A binder that lies across a β-sheet has to satisfy two kinds of chemistry at once. Nonpolar side chains on the sheet are best covered by other nonpolar groups, while charged neighbours need either a polar partner or continued access to water. The target here, an ester cyclase from Hymenobacter, presents such a mixed surface, with isoleucine, leucine and tryptophan beside acidic and basic residues. All structures and effects described come from a predictive model, and no binding was measured.

Target sequence: MSTQTEENKAIIRRFNHEGITQGNVATLNELLAPDFVNRTAPAGMDAGPGGMHYFFLHILQPAFTNLQVDILDQVAEGDKVTTRKAIKGLHTGELLGLAPTHRPVTIDVIDIYRLREGRLIEHWGLTTLTDVMNQLTAN

Starting binder: SMTLEQLAIKVMFQGEFLELLAELIEKAEKGGNGSPSLRRSYRKYKRQYQKTLREFKKMAREEERRRR

A model of the two together, with the target as the first chain:
């Protein structure tokens, strides 16, 4: 494993902890390249850096108390890092139209980031968010 | 319920993601840096994708038959 792939994995760990857990705007501005594209952005959401800002700061952060990211696996090849992670929190705010249920939530994620010179330029992802939303409404 | 167009988009995105994921997992394994837990998660999501693909094909055939 090259030094560059170890550095890229560390950057992705930092992005997840500071961006998601802390909602750190400065980290998002630093690490998302101006030409960043989310290749799996939901319909209607900005696929550029602004969409990531919106998702972390205006969807996730307001919806949960004690928001945490557990990184469960990372593999790196070339300029890409694959991460398997769990986003955890207590559902205490509105989440995509769903009123707070006050239940603990785990959202499983596998995503792939492509990096260029220490910055994130592409993202693909798959999450259990829809399944979690369905489970929360089933009670 | 999901429209045929919405389901087609979902299938396309999941398929493209899983193809890229499979490539990266295989490369990591060949390089001695693989993750068995990541391979297991890939298999889980691949099974879910196959179910979604079957649902899409079923809806597409029913829609085609209704338009005749």
């Amino acid at each position: 494993m090259s030094t560059q792939t170890e550095e890229n994995k560390a950057i992705i760990r930092r992005f997840n902890h500071e961006g998601i857990t802390q909602g750190n705007v400065a980290t998002l501005n630093e690490l998302l390249a101006p030409d960043f594209v989310n290749r799996t952005a939901p319909a209607g959401m900005d696929a550029g850096p602004g969409g990531m800002h919106y998702f972390f700061l205006h969807i996730l952060q307001p919806a949960f108390t004690n928001l945490q990211v557990d990184i469960l696996d990372q593999v790196a090849e070339g300029d890409k890092v694959t991460t398997r992670k769990a986003i955890k929190g207590l559902h205490t705010g509105e989440l995509l139209g769903l009123a707070p249920t006050h239940r603990p939530v785990t959202i499983d994620v596998i995503d792939i980031y492509r990096l260029r010179e220490g910055r994130l330029i592409e993202h693909w992802g798959l999450t259990t968010l829809t399944d979690v939303m369905n489970q929360l409404t089933a009670n | 319920s999901m429209t045929l167009e919405q389901l087609a988009i979902k299938v396309m995105f999941q398929g493209e993601f899983l193809e890229l994921l499979a490539e990266l997992i295989e490369k990591a394994e060949k390089g001695g840096n693989g993750s068995p837990s990541l391979r297991r998660s890939y298999r889980k999501y691949k099974r879910q994708y196959q179910k979604t693909l079957r649902e899409f094909k079923k809806m597409a055939r029913e829609e085609e038959r209704r338009r005749r």

The binder meets the target with two helices. The first lays F17, L20, L21 and L24 over a patch formed by target K80, I110, I112, W124 and L126. The second contributes L38 and Y45, while binder S35, in the connecting loop, and S37 hydrogen-bond to target D73. Each round alters the working design, the best binder so far, which is initially the starting sequence.

Round 1 makes the change Y45H. Binding to the target is predicted to be severely impaired. In the second helix, the tyrosine rests against target I110, L126 and T128; with histidine, the model cannot place the binder reliably. The smaller, more polar ring may cover this patch too poorly in the starting context, and the change is dropped.

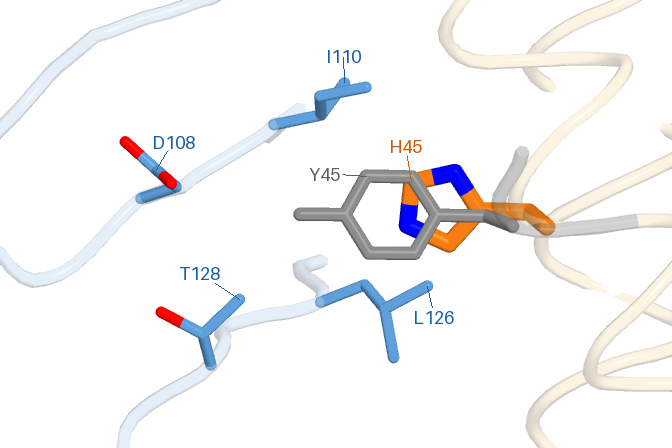
Y45H laid onto the earlier pose near target D108, I110, L126 and T128, with the old side chain gray, the new one orange and target residues blue. Here and below, any dashes link polar atoms that lie close in one sampled model; the description keeps to bonds found in a majority of the models.

In round 2, where L7I+L24F+S35V is made, computed affinity falls steeply. Binder position 7 makes no lasting contact as either residue. Phenylalanine at 24 trades target K80 and I112 for V75 and T82, and valine at 35 lacks the hydroxyl that bonded to target D73. The binder shifts, and its L20 also leaves target K80. Added bulk and the lost hydrogen bond are both plausible causes.

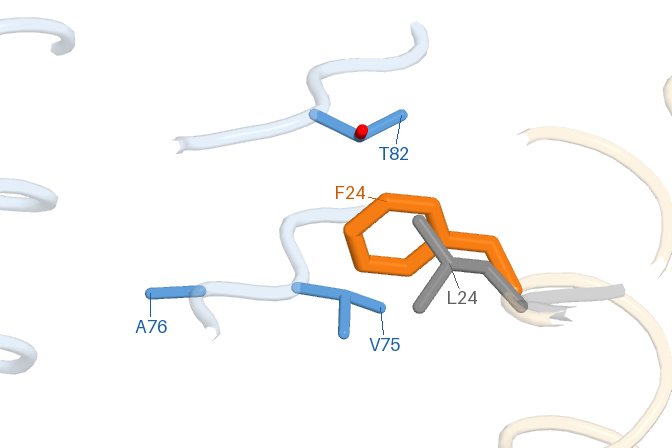
L24F near target V75, A76 and T82, with the old binder laid onto the new pose.

Round 3 introduces N33R. Carrying it, the binder is expected to attach about as firmly as before. This loop residue gives up a contact with target M1 and forms a salt bridge with target E77, which binder A28 now also leans against. An exposed ion pair competes with water, which may explain why it brings no clear gain. The working design keeps N33.

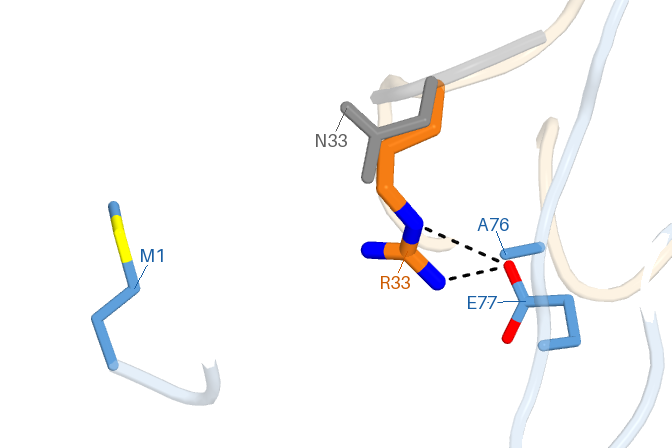
N33R with target M1, A76 and E77.

Under F17L, in round 4, modelled binding is greatly weakened. The phenylalanine spans target I110, I112, W124, G125 and L126, whereas leucine no longer reaches the isoleucines. Binder Y45 gains a hydrogen bond to the backbone of target D108, but this apparently does not make up for the lost nonpolar cover.

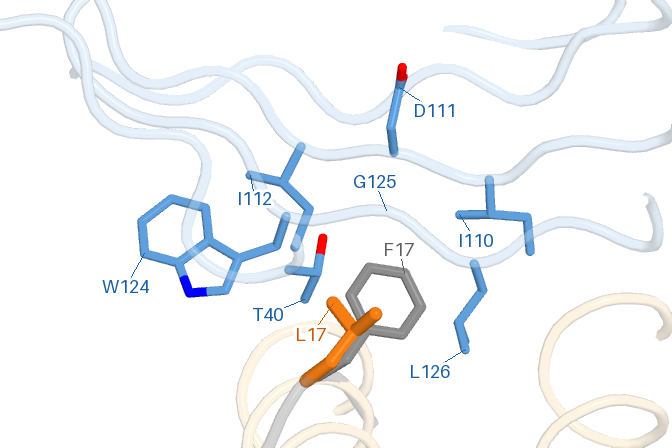
F17L with target I110, I112, W124 and L126.

With L21F+L24K+S37R in round 5, predicted affinity drops sharply, and no dependable arrangement emerges. The binder's two leucines shared target I112, and its S37 hydrogen-bonded to target D73 and R84. The changes add bulk over the sheet and put positive charges near target K80 and R84. Any of these could be responsible.

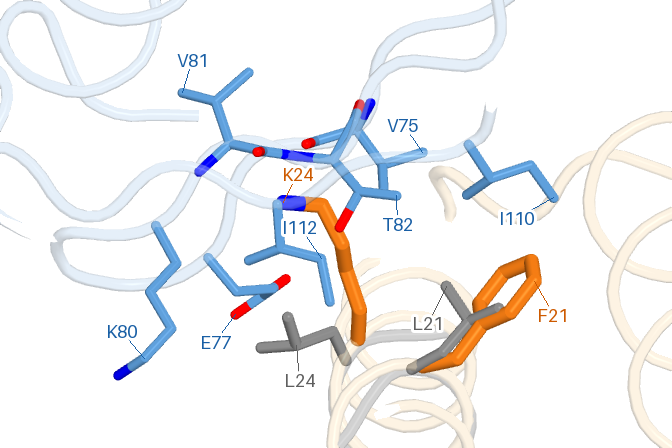
L24K and L21F laid onto the earlier pose near target K80, I110 and I112.

Round 6 tests F17A. The binder is predicted to hold the target more firmly. Alanine retains only target L126 from the ring's broad footprint, but other binder residues gain: L18 reaches target L126, and Y45 meets target T127 and bonds to the backbone of D108. Perhaps a very small side chain lets the helices settle differently, whereas leucine gives up the ring's reach without freeing enough room. This variant becomes the working design.

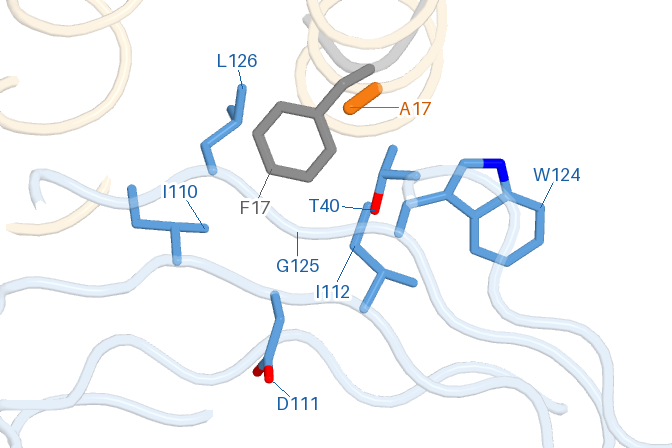
F17A with target I110, I112, W124 and L126.

In round 7, binding under L38A is computed to be much poorer. The leucine extends from the second helix to target V75, T82 and I110, and without it the binder has no well-defined placement. A methyl group is probably too short to fill this space. Trimming a side chain can thus have opposite effects at different positions of one interface.

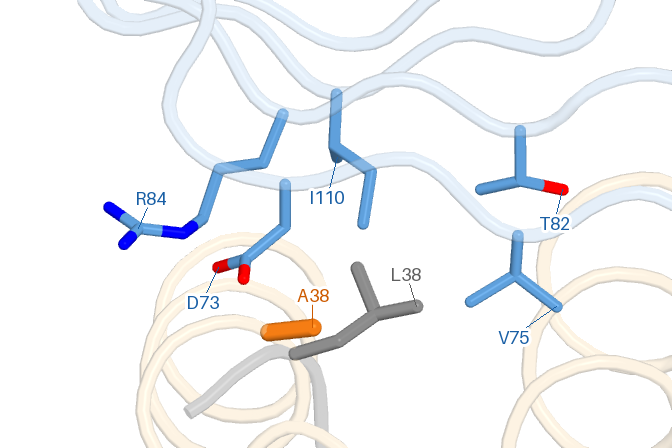
L38A with target V75, T82 and I110.

Where E16Q+L20H+L21Q is made, in round 8, expected affinity falls far, and the model settles on no trustworthy complex. Binder E16 and L20 lay against target W124, and L20 and L21 together covered target I112. Polar groups are costly to bury against hydrocarbon, so replacing the leucines is a likely cause, although the changes are not separated.

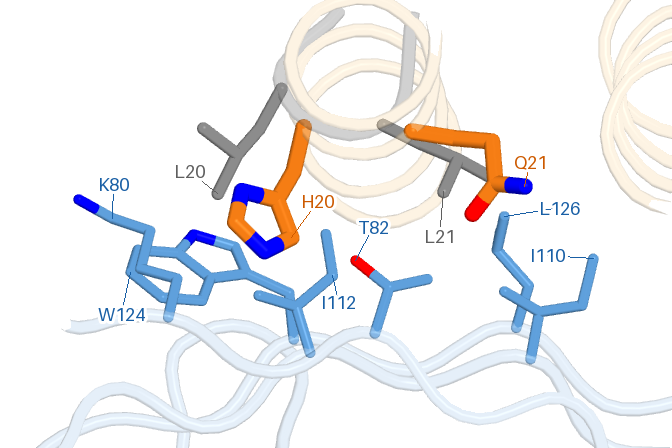
L20H and L21Q laid onto the earlier pose near target I110, I112 and W124.

Carrying F13K+E16A+N33F, the binder of round 9 is predicted to attach far less firmly. Its F13 had rested on target T40 and its E16 on target W124, while N33 only grazed the surface. The variant cannot be positioned with confidence. Lysine near target R39 might be repelled, and alanine covers less of the tryptophan, but neither effect is isolated.

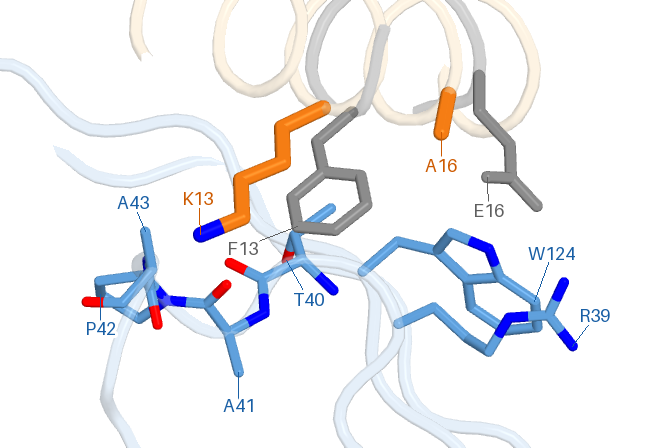
F13K and E16A laid onto the earlier pose near target R39, T40 and W124.

Round 10 combines F13N+S37G+Y45H. Predicted binding is improved. Asparagine keeps the contact with target T40 and adds a hydrogen bond to the backbone of R39. Glycine loses the serine's bond to target D73 but bonds to R84 through its own backbone. Histidine stays on target I110, L126 and T127, giving up T128 and the bond to D108. Elsewhere, binder A17 reaches target W124, L38 exchanges target T82 for D73, and binder R40 comes near the like charge of target R84.

No single change can take the credit. Y45H was very damaging alone in round 1, so its effect appears to depend on its surroundings, which now include A17. All three changes enter the working design.

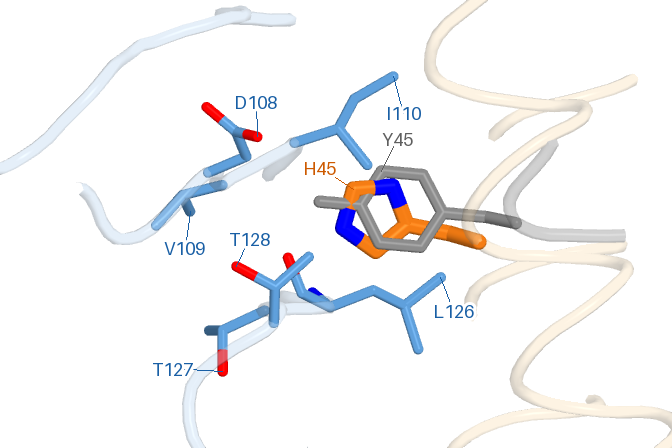
Y45H with target D108, I110, L126 and T127.

With K10S+A17S+S41Y in round 11, modelled affinity declines. The tyrosine extends beyond target R84 to D108, V109 and I110, and hydrogen-bonds to D108. However, serine at 17 loses target W124, serine at 10 loses a glancing contact with target T130, and binder N13 no longer bonds to target R39. The gains on the second helix may be outweighed by loosening of the first, and the set is discarded.

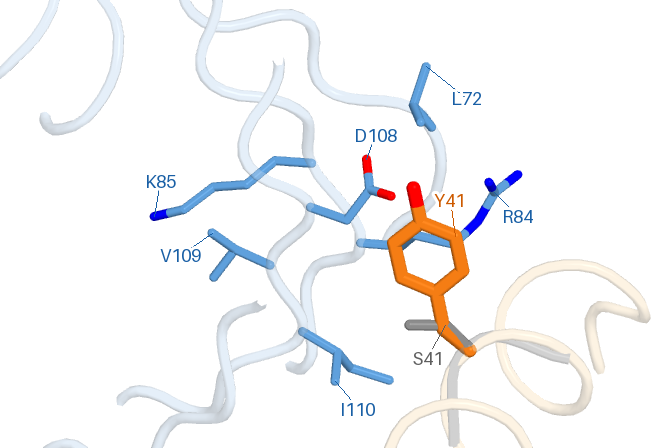
S41Y with target R84, D108, V109 and I110.

Round 12 brings Q14I+K27F+L38S. The binder is expected to attach much more weakly, and its placement becomes uncertain. Binder Q14 had lain against target L126, K27 against target E77, and L38 against target D73, V75 and I110. Shortening residue 38 to serine may be enough to explain this, given round 7, though a positive charge beside target E77 is also removed.

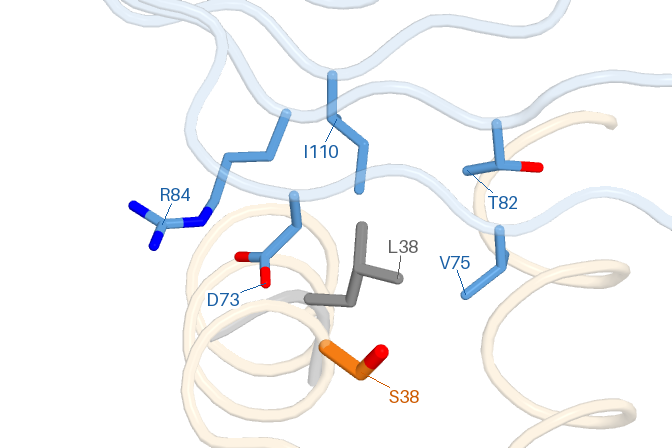
L38S laid onto the earlier pose near target D73, V75 and I110.

Under A17I, in round 13, computed binding is badly impaired. The alanine sits against target W124 and L126, and with isoleucine no credible complex is found. A side chain that branches next to the backbone probably crowds this close approach. Size alone is not the rule, since the flat phenylalanine ring was accommodated in the starting design.

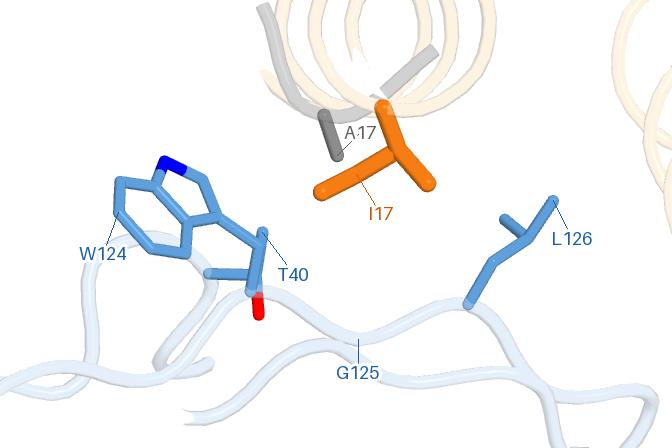
A17I with target W124, G125 and L126.

In round 14, where N33A+S41R+Q48Y is made, predicted affinity falls heavily, leaving the binding mode unresolved. Binder N33 only brushed target V75, and Q48 only skirted target T127, T128 and D131. S41, however, lay against target R84. An arginine there would add positive charge where binder R40 is already close, so repulsion is a reasonable but unproven explanation.

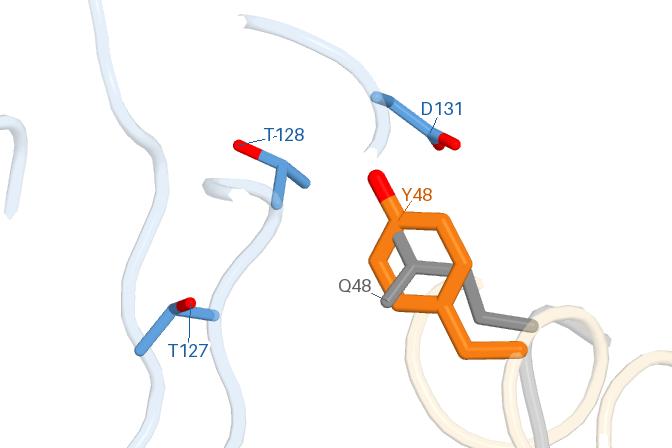
Q48Y laid onto the earlier pose near target T127, T128 and D131.

Carrying Q6F+K10S+L20V, the round 15 binder is modelled as holding on far less firmly. Phenylalanine keeps the contact with target A43, serine loses the faint one with target T130, and the shorter valine retains target I112 and W124 but misses K80. Binder N13 switches its hydrogen bond from target R39 to A41, while A17 leaves target W124 and A28 leaves target V75. Although binder I9 and E16 gain contacts with the target's loop, the first helix seems less well seated on the sheet.

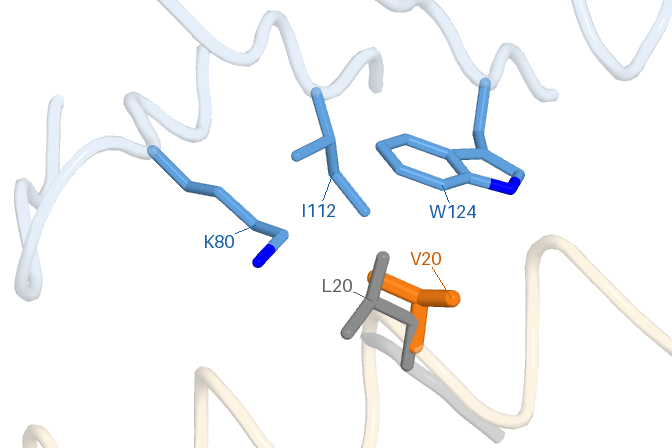
L20V with target K80, I112 and W124.

Round 16 applies Q6L+L18F+L20Q. Binding is predicted to be impaired. Leucine at 6 only grazes target A43, and phenylalanine at 18 stays on target L126. Glutamine at 20 hydrogen-bonds to target K80 and keeps W124, but leaves I112. Binder E16 gains a bond to target W124, while N13 loses its bond to target R39. The new polar contacts may be a poor exchange for covering the isoleucine.

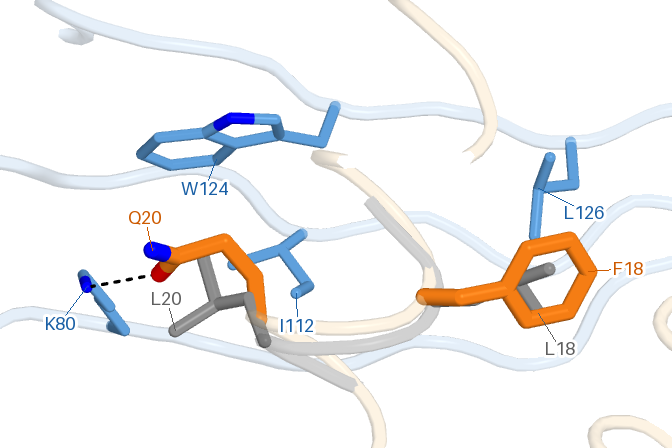
L20Q and L18F with target K80, I112, W124 and L126.

With A17K+L20Q+L21V in round 17, expected affinity drops steeply, and the model finds no reliable way to seat the binder. These positions together covered target I110, I112, W124 and L126. They now offer a charge, an amide and a shorter side chain, each plausibly ill suited to that nonpolar patch.

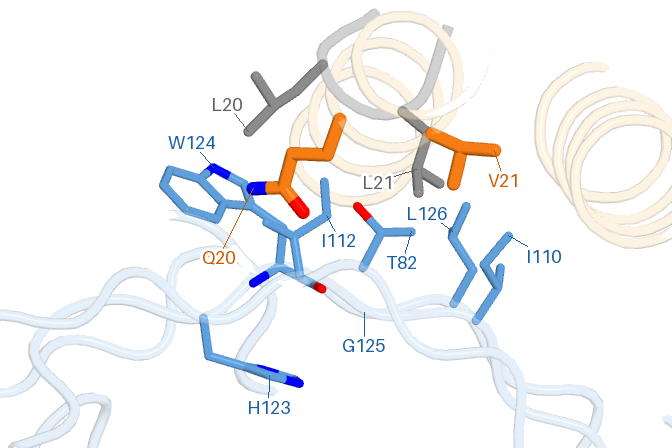
L20Q and L21V laid onto the earlier pose near target I110, I112 and W124.

Round 18 makes L38I. The binder is predicted to attach with roughly equal firmness. Isoleucine keeps target D73 and V75, gains Q74 and T82, and leaves I110, which binder S41 now meets. Binder A28 moves from target V75 to E77. Preserving nonpolar bulk seems to suffice here, in contrast to alanine, but with no clear gain the working design keeps leucine.

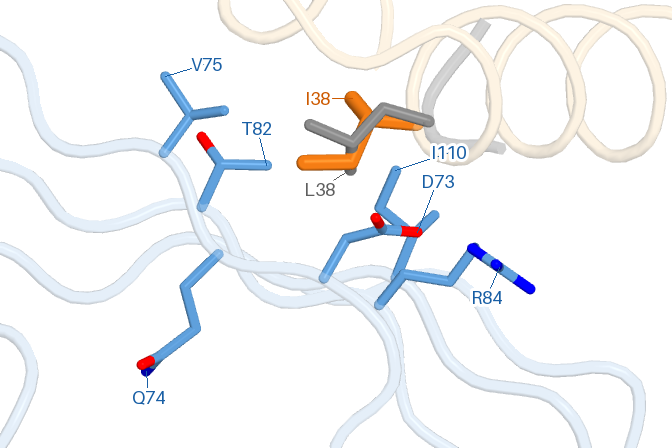
L38I with target D73, Q74, V75, T82 and I110.

The best design overall is that of round 10, F13N+F17A+S37G+Y45H relative to the start. It is predicted to bind better than the starting binder, and its interface is modelled with confidence.

Final binder: SMTLEQLAIKVMNQGEALELLAELIEKAEKGGNGSPGLRRSYRKHKRQYQKTLREFKKMAREEERRRR

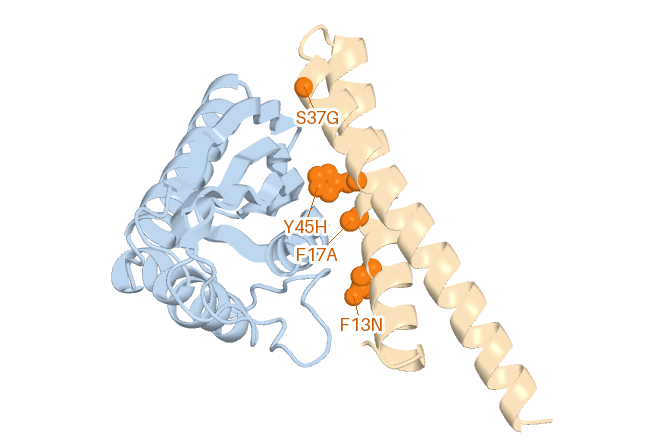
The whole final complex, with the target pale blue, the binder pale orange and side chains that differ from the start as orange spheres.

For this target, the predictions favor nonpolar cover of the sheet, with polar contacts around it. Binder leucines 20, 21 and 24 carry the interface over target K80, I110, I112 and W124, and every variant replacing one fared worse, though always alongside other changes. Position 38 needs a substantial aliphatic side chain, leucine or isoleucine, against target V75. At 17, alanine is preferred beside target W124 and L126; phenylalanine is workable, but leucine and isoleucine are poor.

Around this core, the favored design pairs binder N13 with the backbone of target R39, S35 with target D73, the backbone of G37 with target R84, and K44 with target D108. H45 lies on target I110 and L126, but is supported only in combination with N13, A17 and G37. The predictions argue against shortening residue 38 and, more tentatively, against putting polar groups on the nonpolar patch or further positive charge beside target R84.